# Nanobody changes against a periplasmic heavy metal sensor

The target was a periplasmic heavy metal sensor from a Balneolaceae bacterium.

Target sequence: MKRIAKTSLIVLLAALFSTQIFAQKRGNDDRRGDRNRPDRDRIQLLMNIPAEVRSDIHVSVFDEYLSLTDAQKKELIAVDQTFNTKMSEVRDEKVNRRKKGGMMKDLRDEHQQAIHKVLTKDQYSVYLEKREDIRYDIRQRLMAYSKEEG

Starting nanobody, numbered sequentially along the chain: QVQLQESGGGLVQAGGSLRLSCAASGRTRRVLTYGWFRQAPGKEREFVAAISRIFGDTKYVDSVKGRFTISRDNSKNTVYLEMNSLKPEDTAVYYCGAKKGILFLPGSEDEYDYWGQGTQVTVSS

Co-folded model of the target and the binder:
């Protein structure tokens, strides 16, 4: 069995936490070998959520914090659709794991830059200030959706 | 498939109140947003209110804010529109809509997958 079984986990992390890069900067307290399992189980459950629902939740939470215009909502949906399509294409590439990981990182960076371009300077400042609250609220809505549809 | 059936319309004097109901049946678990729209004779259908089935968030068109309240009872698969301080310009056929997307662009009627038959509301001057 190839490492393909782990590709789903990588995709879910990229789709759910486009701000995961910021979380990885938190500190030097490292994980122990027996880290709790709820994070893996939660990630697996969230992978079953359709990409369009994940994007609707993402944009809805951004709107709550940033007061998006209708044009911005449409732009962010398109940005998410492009990211999800390109990530799916990378997942299907027949390249070694290191190259595939690099391609996925580049797509995540591209996605973050595209999101930034949709926002005004003031909105982006609020996003940076509230990004942990935004990430938490997105996760909570994804989990609530998964339980209701589960 | 999802079926929607509106009820509660009727004739009421200006300043009066009505409560519309929208009973949903079928595969409602995939419905994430319910909305109310209305259409007066010779006009296009316009957004009135929407509610998230799971999250309870609401949105309203400005002309009804403070007068209309949308709510839902998920145990009955029913959505309500309580209309107070009714005006002659509220006269229309009111339609219940349902979509699979969450409360995003609630006024975009093209996003709604299922519609009811409509119920007439007439507000006399």
């Amino acid at each position: 069995m190839k490492r393909i079984a782990k590709t789903s986990l990588i995709v879910l992390l990229a789709a759910l936490f486009s701000t995961q890069i910021f979380a990885q900067k938190r500190g030097n307290d490292d994980r122990r070998g027996d880290r709790n399992r709820p994070d893996r189980d939660r990630i697996q459950l969230l992978m079953n959520i359709p990409a369009e629902v994940r994007s609707d939740i993402h944009v809805s939470v951004f709107d709550e914090y940033l007061s998006l215009t209708d044009a911005q909502k449409k732009e962010l949906i398109a940005v998410d659709q492009t990211f999800n399509t390109k990530m799916s294409e990378v997942r299907d590439e027949k390249v070694n794991r290191r190259k595939k990981g690099g391609m996925m990182k580049d797509l995540r960076d591209e996605h973050q830059q595209a999101i930034h371009k949709v926002l005004t300077k003031d909105q982006y400042s609020v996003y940076l200030e509230k990004r942990e609250d935004i990430r938490y609220d997105i996760r909570q809505r994804l989990m609530a959706y998964s339980k209701e549809e589960g | 498939q999802v079926q929607l059936q509106e009820s509660g319309g009727g004739l009421v004097q200006a300043g009066g109140s009505l409560r519309l109901s929208c009973a949903a049946s079928g595969r409602t678990r995939r419905v994430l947003t319910y909305g109310w729209f209305r259409q007066a004779p010779g006009k296009e259908r316009e957004f009135v209110a929407a509610i998230s089935r799971i999250f309870g968030d609401t949105k309203y068109v400005d002309s009804v804010k403070g007068r209309f309240t949308i709510s839902r009872d998920n145990s009955k698969n029913t959505v309500y529109l309580e209309m107070n301080s009714l005006k002659p310009e509220d006269t229309a056929v009111y339609y219940c809509g349902a979509k699979k997307g969450i409360l995003f662009l609630p006024g975009s009627e093209d996003e709604y997958d299922y519609w009811g038959q409509g119920t007439q509301v007439t507000v006399s001057s």

All structures and outcomes below were computed, and none was confirmed by experiment.

## Positions across the three CDRs

Design 1 combined R30H and L32G in CDR1 with I54L in CDR2 and was predicted to bind less favorably than its parent, the best design so far. Here the parent was the starting nanobody. Neither molecule could be placed reliably on the target, so contacts offered no explanation.

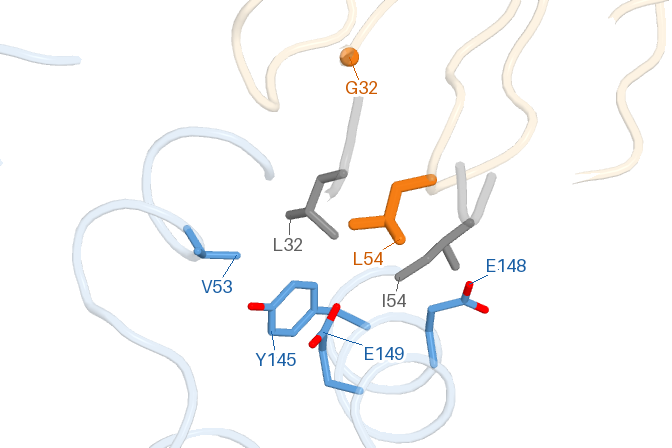
Binder changes I54L and L32G near target V53, Y145, E148 and E149, with old side chains gray, new ones orange and target residues blue. In every panel, a dashed line is a polar contact in that particular model; the text follows the consensus of the predictions, so the two can differ.

In design 2, R29K in CDR1 and D57Y in CDR2 brought a predicted loss of binding. The first change kept a positive charge, and the second replaced an acid with an aromatic ring. The binding position remained uncertain.

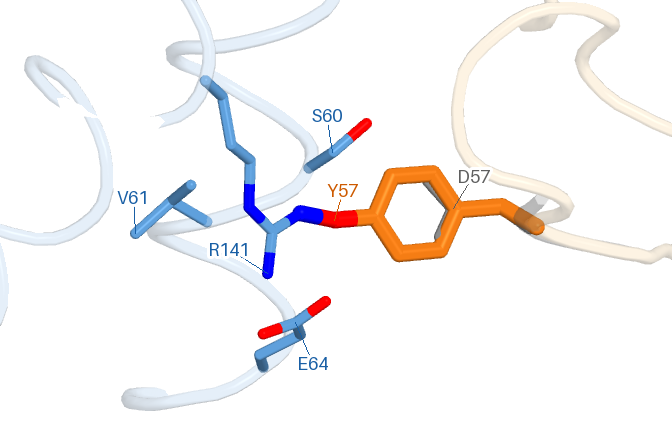
D57Y near target S60, V61, E64 and R141, with the old binder laid onto the new pose.

Design 3, with F55L in CDR2 and L105R in CDR3, was modelled as a worse binder than the parent. It gave up a ring and put a charge at a hydrophobic position, again without yielding dependable contacts.

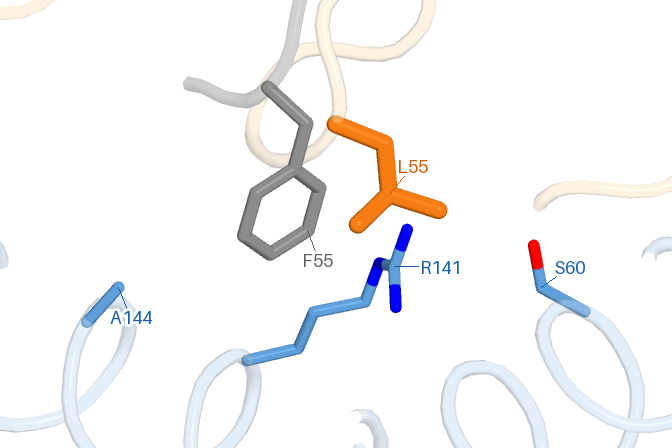
F55L near target S60, R141 and A144.

After R53G in CDR2 and F104H in CDR3, predicted binding of design 4 was reduced. It lost a long basic side chain and took on a more polar ring, but no trustworthy complex emerged to show which mattered. The starting nanobody remained the parent.

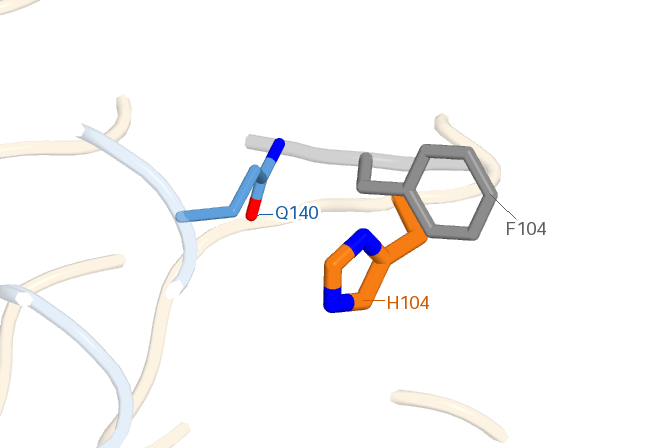
F104H near target Q140, with the old binder laid onto the new pose.

## CDR2 and the middle of CDR3

Design 5 carried F55W alone in CDR2 and was a stronger predicted hit than the parent. The nanobody now took up a defined position, with W55 lying against target I57, R141 and Y145 and forming a hydrogen bond to the backbone of R141. Tryptophan offers a broader surface than phenylalanine as well as a ring NH donor, and both probably helped to anchor the loop. F55W was carried forward.

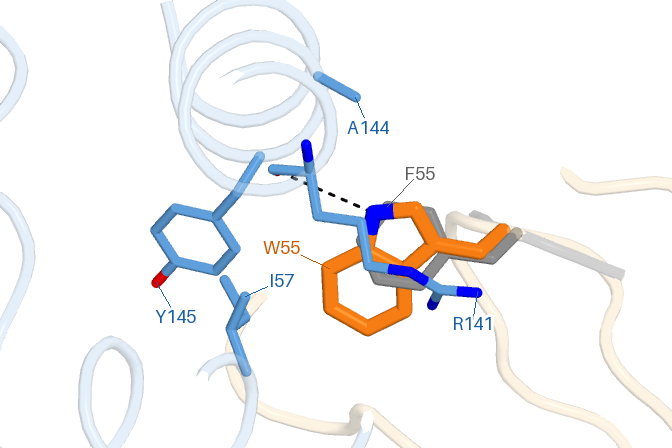
F55W near target I57, R141, A144 and Y145.

Design 6 set D57S in CDR2, with I102L and F104W in CDR3, against this parent, and the predicted advantage went to the parent by a wide margin. Binder D57 had formed a salt bridge with target R141, and binder I102 had rested on target D56, I57 and S60. Binder F104 had contacted target D56, K73 and I77, with a backbone hydrogen bond to K73. The variant had no dependable placement. Loss of the charge pair or crowding in CDR3 could have been responsible.

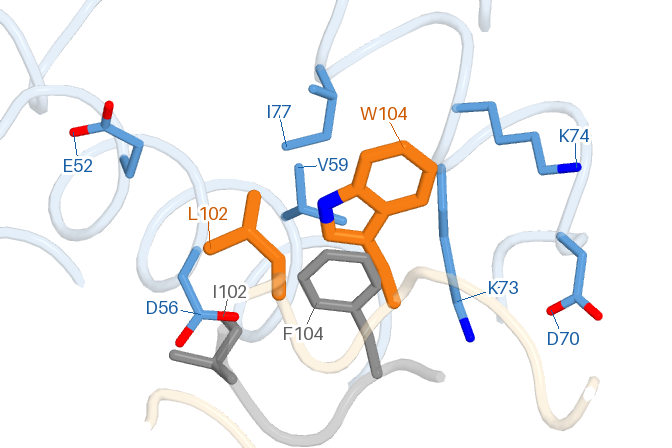
F104W and I102L near target D56, V59, D70, K73, K74 and I77.

Design 7, with R53H in CDR2 and I102V and L105N in CDR3, was computed to bind far less favorably than the parent. Binder R53 had paired with target E148 and E149, and binder L105 had leaned on target D70 and K74. Histidine is shorter than arginine and mostly uncharged, valine trims position 102, and asparagine gives up leucine's nonpolar surface. The complex became uncertain, and the effects could not be separated.

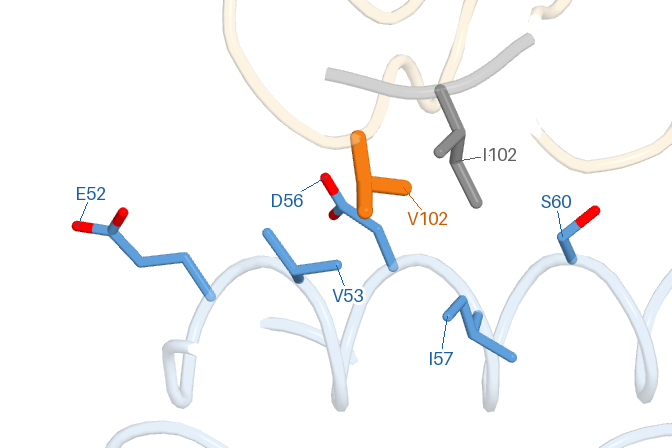
I102V near target V53, D56, I57 and S60, with the variant laid onto the earlier design's pose.

Introducing R29N in CDR1 and F104V in CDR3 gave design 8 a predicted loss of binding. Binder R29 had only grazed target E149, whereas binder F104 had sat against target D56, K73 and I77. One change removed a charge near an acidic residue and the other removed a ring from the interface. The variant could not be located reliably, leaving the cause open.

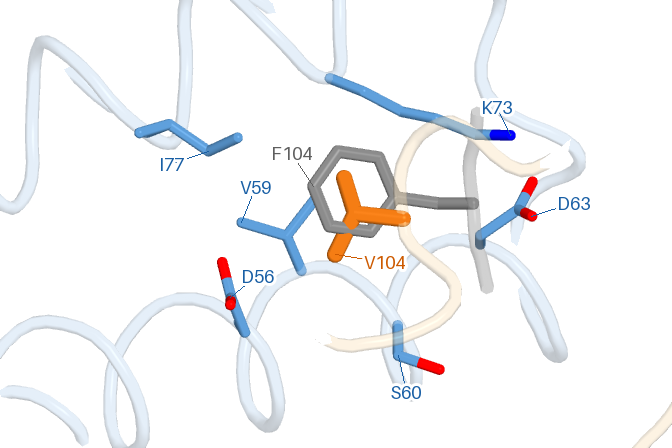
F104V near target D56, V59, S60, D63, K73 and I77.

Design 9 placed tyrosines in CDR2 and CDR3 through R53Y, F104Y and L105Y and was a much worse predicted binder than the parent. It no longer settled on the target. Tyrosine could not reproduce the salt bridges from binder R53 to target E148 and E149, and the bulkier CDR3 may have fitted poorly beside target K73 and K74.

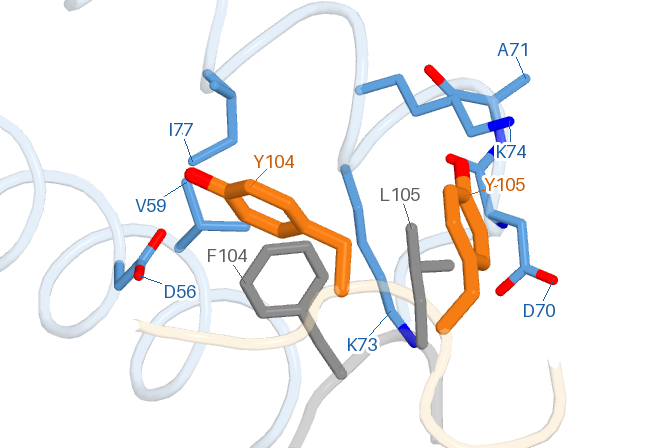
F104Y and L105Y near target D56, D70, K73, K74 and I77, with the variant laid onto the earlier design's pose.

With F104V and P106Y, both in CDR3, predicted binding of design 10 improved. Binder V104 kept contact with target D56 and K73 and reached target V59 and S60, while the I77 contact and the backbone hydrogen bond to K73 were lost. Neither residue at binder position 106 touched the target consistently. Since F104V had also appeared in design 8, its value seemed to depend on its partner. Removing proline may have freed the loop to seat the smaller side chain. Both changes were kept.

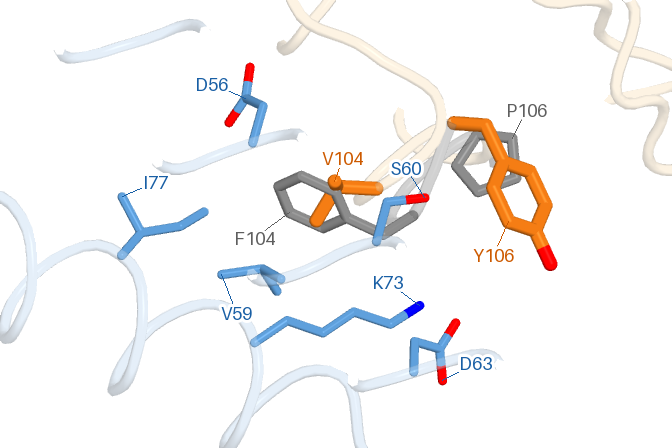
F104V and P106Y near target D56, V59, S60, D63, K73 and I77.

## CDR2 and its neighboring loops

Design 11, bearing R53K and D57T in CDR2 and L105V in CDR3, was a far weaker predicted hit than the new parent. Binder R53 had paired with target E148, binder D57 with target R141, and binder L105 had covered target D70, K73 and K74. Lysine preserved one charge, but threonine removed the other and valine shortened the reach of CDR3. Disturbing these contacts together may explain why the placement became unreliable.

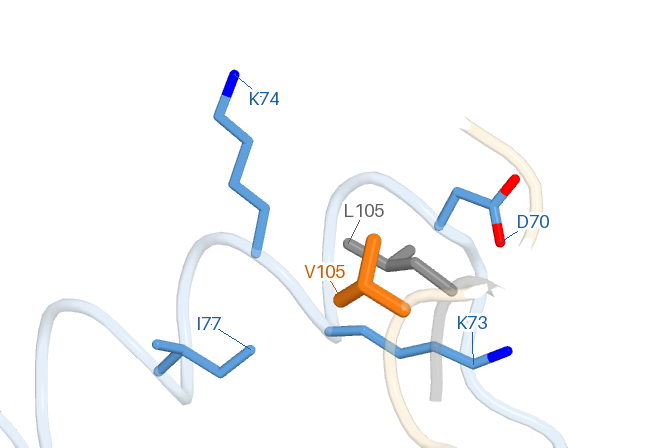
L105V near target D70, K73, K74 and I77.

For design 12, with L32I in CDR1 and R53S and I54L in CDR2, the computed comparison strongly favored the parent. Binder L32 and I54 had both touched target Y145, and I54 had also met target A144 and E148. Swapping leucine and isoleucine preserved hydrophobicity but moved the branch points, while serine ruled out the salt bridge to target E148. No well-defined complex remained.

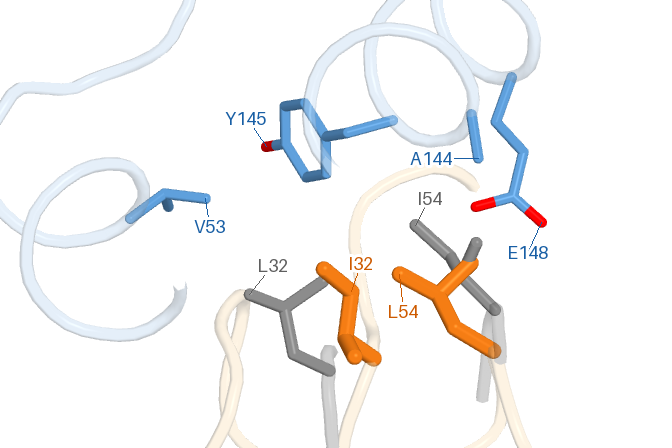
I54L and L32I near target V53, A144, Y145 and E148.

## CDR3 and CDR2 positions 53 and 55

Design 13 shortened two CDR3 side chains through I102V and E111D and was predicted to bind more favorably than the parent. Binder I102 had touched target D56, I57 and S60, whereas V102 contacted only D56 and added a backbone hydrogen bond to it. The smaller residue may have let the main chain approach more closely. Binder position 111 made no stable contact before or after, and binder D57 came near the like charge of target E64. Neither change was isolated, and both were carried forward.

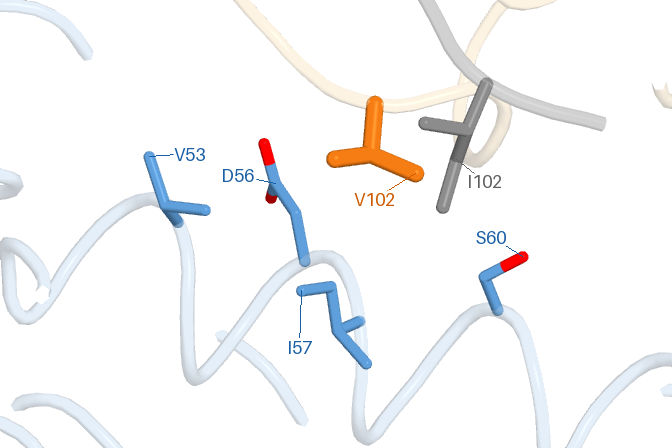
I102V near target V53, D56, I57 and S60.

The single CDR3 change G107S in design 14 resulted in a predicted loss of binding. Glycine had made no lasting contact, while serine hydrogen-bonded to target D70 through both backbone and side chain. The nanobody shifted, gaining backbone hydrogen bonds from binder L103 to target D56 and from binder L105 to target K73. However, binder L32 left target Y145, and binder R53 lost its salt bridges to target E148 and E149. Those losses apparently outweighed the gains, and design 13 remained the parent.

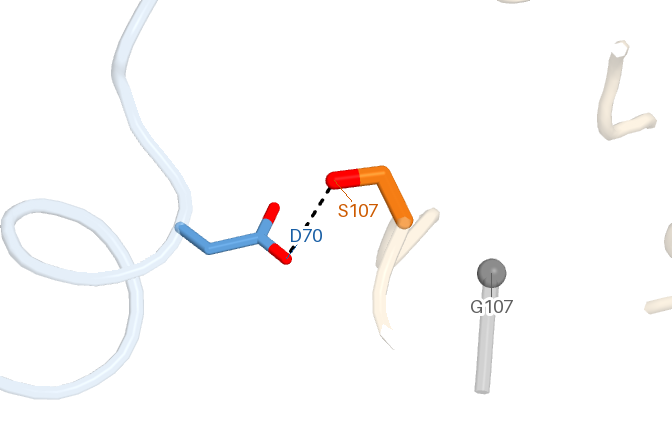
G107S near target D70.

Design 15, with R53L and W55F in CDR2, was computed to be a much worse binder than the parent. Leucine could not pair with target E148 and E149, and phenylalanine lacked the donor for the hydrogen bond to the backbone of target R141. With both anchors probably weakened, the binding position became uncertain.

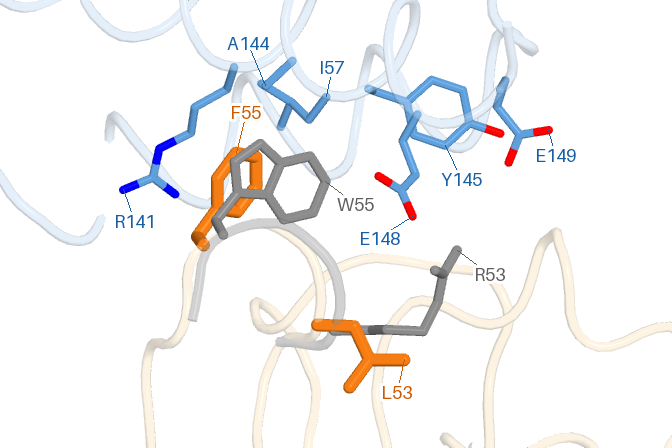
W55F and R53L near target I57, R141, Y145, E148 and E149.

Following R30S in CDR1, R53L in CDR2 and G107S in CDR3, predicted binding of design 16 fell sharply. Of the replaced binder residues, only R53 had held the target steadily, through target E148 and E149. The variant had no credible placement, so it was unclear whether S107 could still reach target D70.

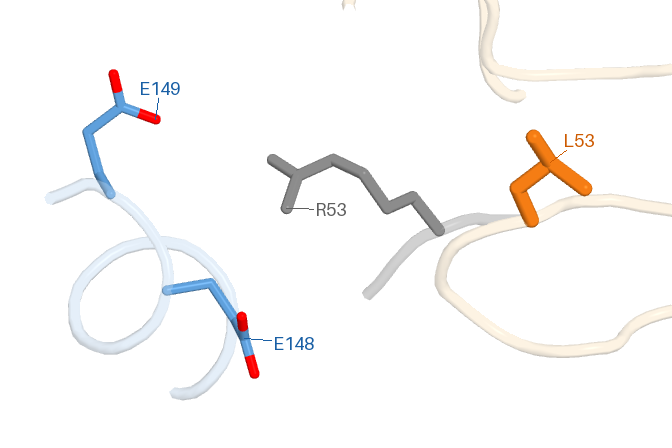
R53L near target E148 and E149.

Design 17 joined R53L and W55F in CDR2 with G107S in CDR3 and was a stronger predicted hit than the parent. The nanobody shifted, with binder S107 hydrogen-bonding to target D70 and binder L103 gaining side-chain contact and a backbone hydrogen bond with target D56. Binder F55 stayed against target I57 and R141 without tryptophan's hydrogen bond or its contact with target Y145, and binder L53 made no regular contact. Binder L32 left target Y145, binder I54 left target A144 and E148, and binder K59 approached the like charge of target K73.

G107S alone and the CDR2 pair alone had each been predicted to weaken this same parent, so the gain depended on their combination. Serine plausibly favored a position in which the R53 salt bridges were already forfeited and a smaller ring at 55 fitted better. All three changes were kept.

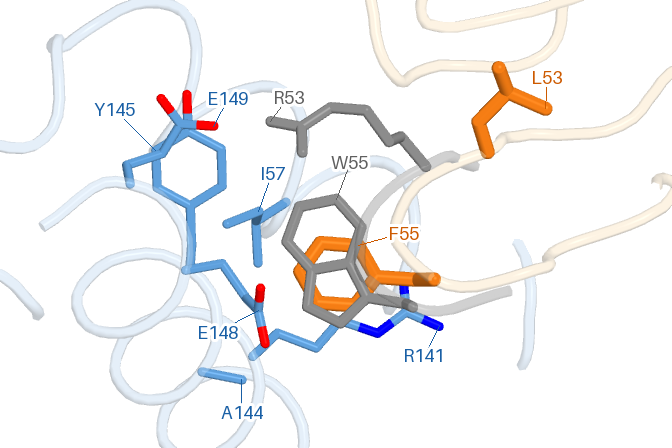
W55F and R53L near target I57, R141, A144, Y145, E148 and E149.

Design 18 introduced F55Q in CDR2 with L103H and V104Q in CDR3, and the predicted advantage lay heavily with the parent. Binder F55 had rested on target I57 and R141, binder L103 on target D56, and binder V104 on target D56, V59 and K73. The variant could not be positioned with confidence. These sites probably needed nonpolar surface, since even charged target side chains offer carbon stems to lie against.

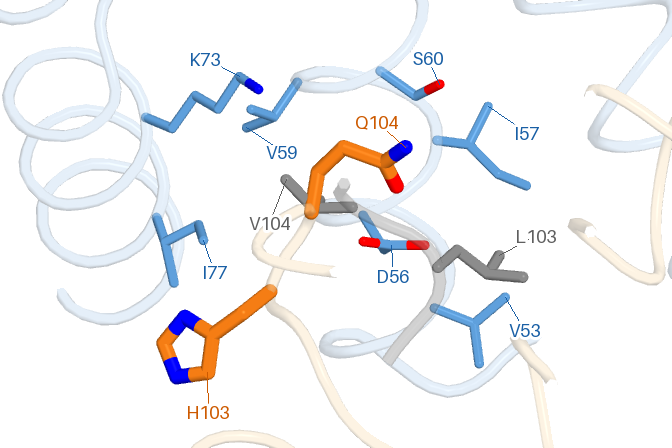
V104Q and L103H near target V53, D56, I57, V59, S60 and K73.

## The resulting interface

Design 17 was the best overall, with a confidently modelled interface and far better predicted binding than the start. It carried R53L, I102V, F104V, P106Y, G107S and E111D, while position 55 had returned to phenylalanine.

Final sequence: QVQLQESGGGLVQAGGSLRLSCAASGRTRRVLTYGWFRQAPGKEREFVAAISLIFGDTKYVDSVKGRFTISRDNSKNTVYLEMNSLKPEDTAVYYCGAKKGVLVLYSSEDDYDYWGQGTQVTVSS

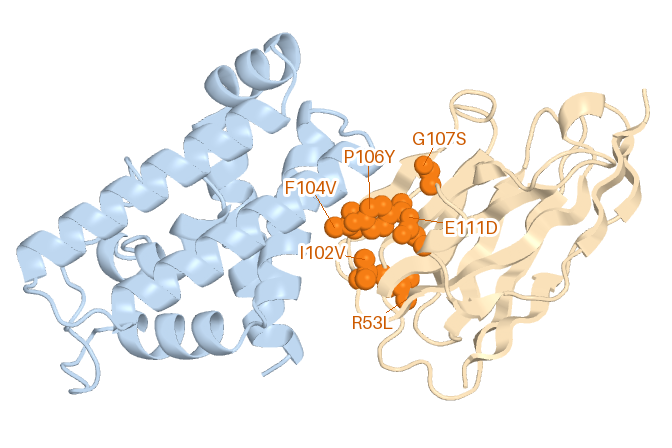
The whole final complex, with the target pale blue, the binder pale orange and side chains that differ from the start as orange spheres.

The predictions favored a CDR3 that lay along the target's helical surface at D56, V59, D70, K73 and K74. This meant nonpolar residues at binder 103 and 104, with backbone hydrogen bonds from binder 103 to target D56 and from binder L105 to target K73. A small hydroxyl side chain at binder 107 suited target D70. Binder Y106 and D111 made no steady contact when introduced, but Y106 ultimately covered target D70, K73 and K74, and D111 formed a salt bridge with K74.

In CDR2, the predictions favored an aromatic at binder 55 against target I57 and R141, an acid at 57 paired with target R141, and isoleucine at 54 against target Y145. The preferred residues depended on the binding position: R53 and W55 went with G107, whereas L53 and F55 went with S107.

The predictions argued against mixing those two sets and against polar replacements at binder 55, 103 and 104 together. Every design that replaced D57 or L105 also fared worse, although neither position was changed alone. Like charges remained close between binder D57 and target E64, binder K59 and target K73, and binder D111 and target D70, so adding further charge of the same sign there would be expected to hinder binding.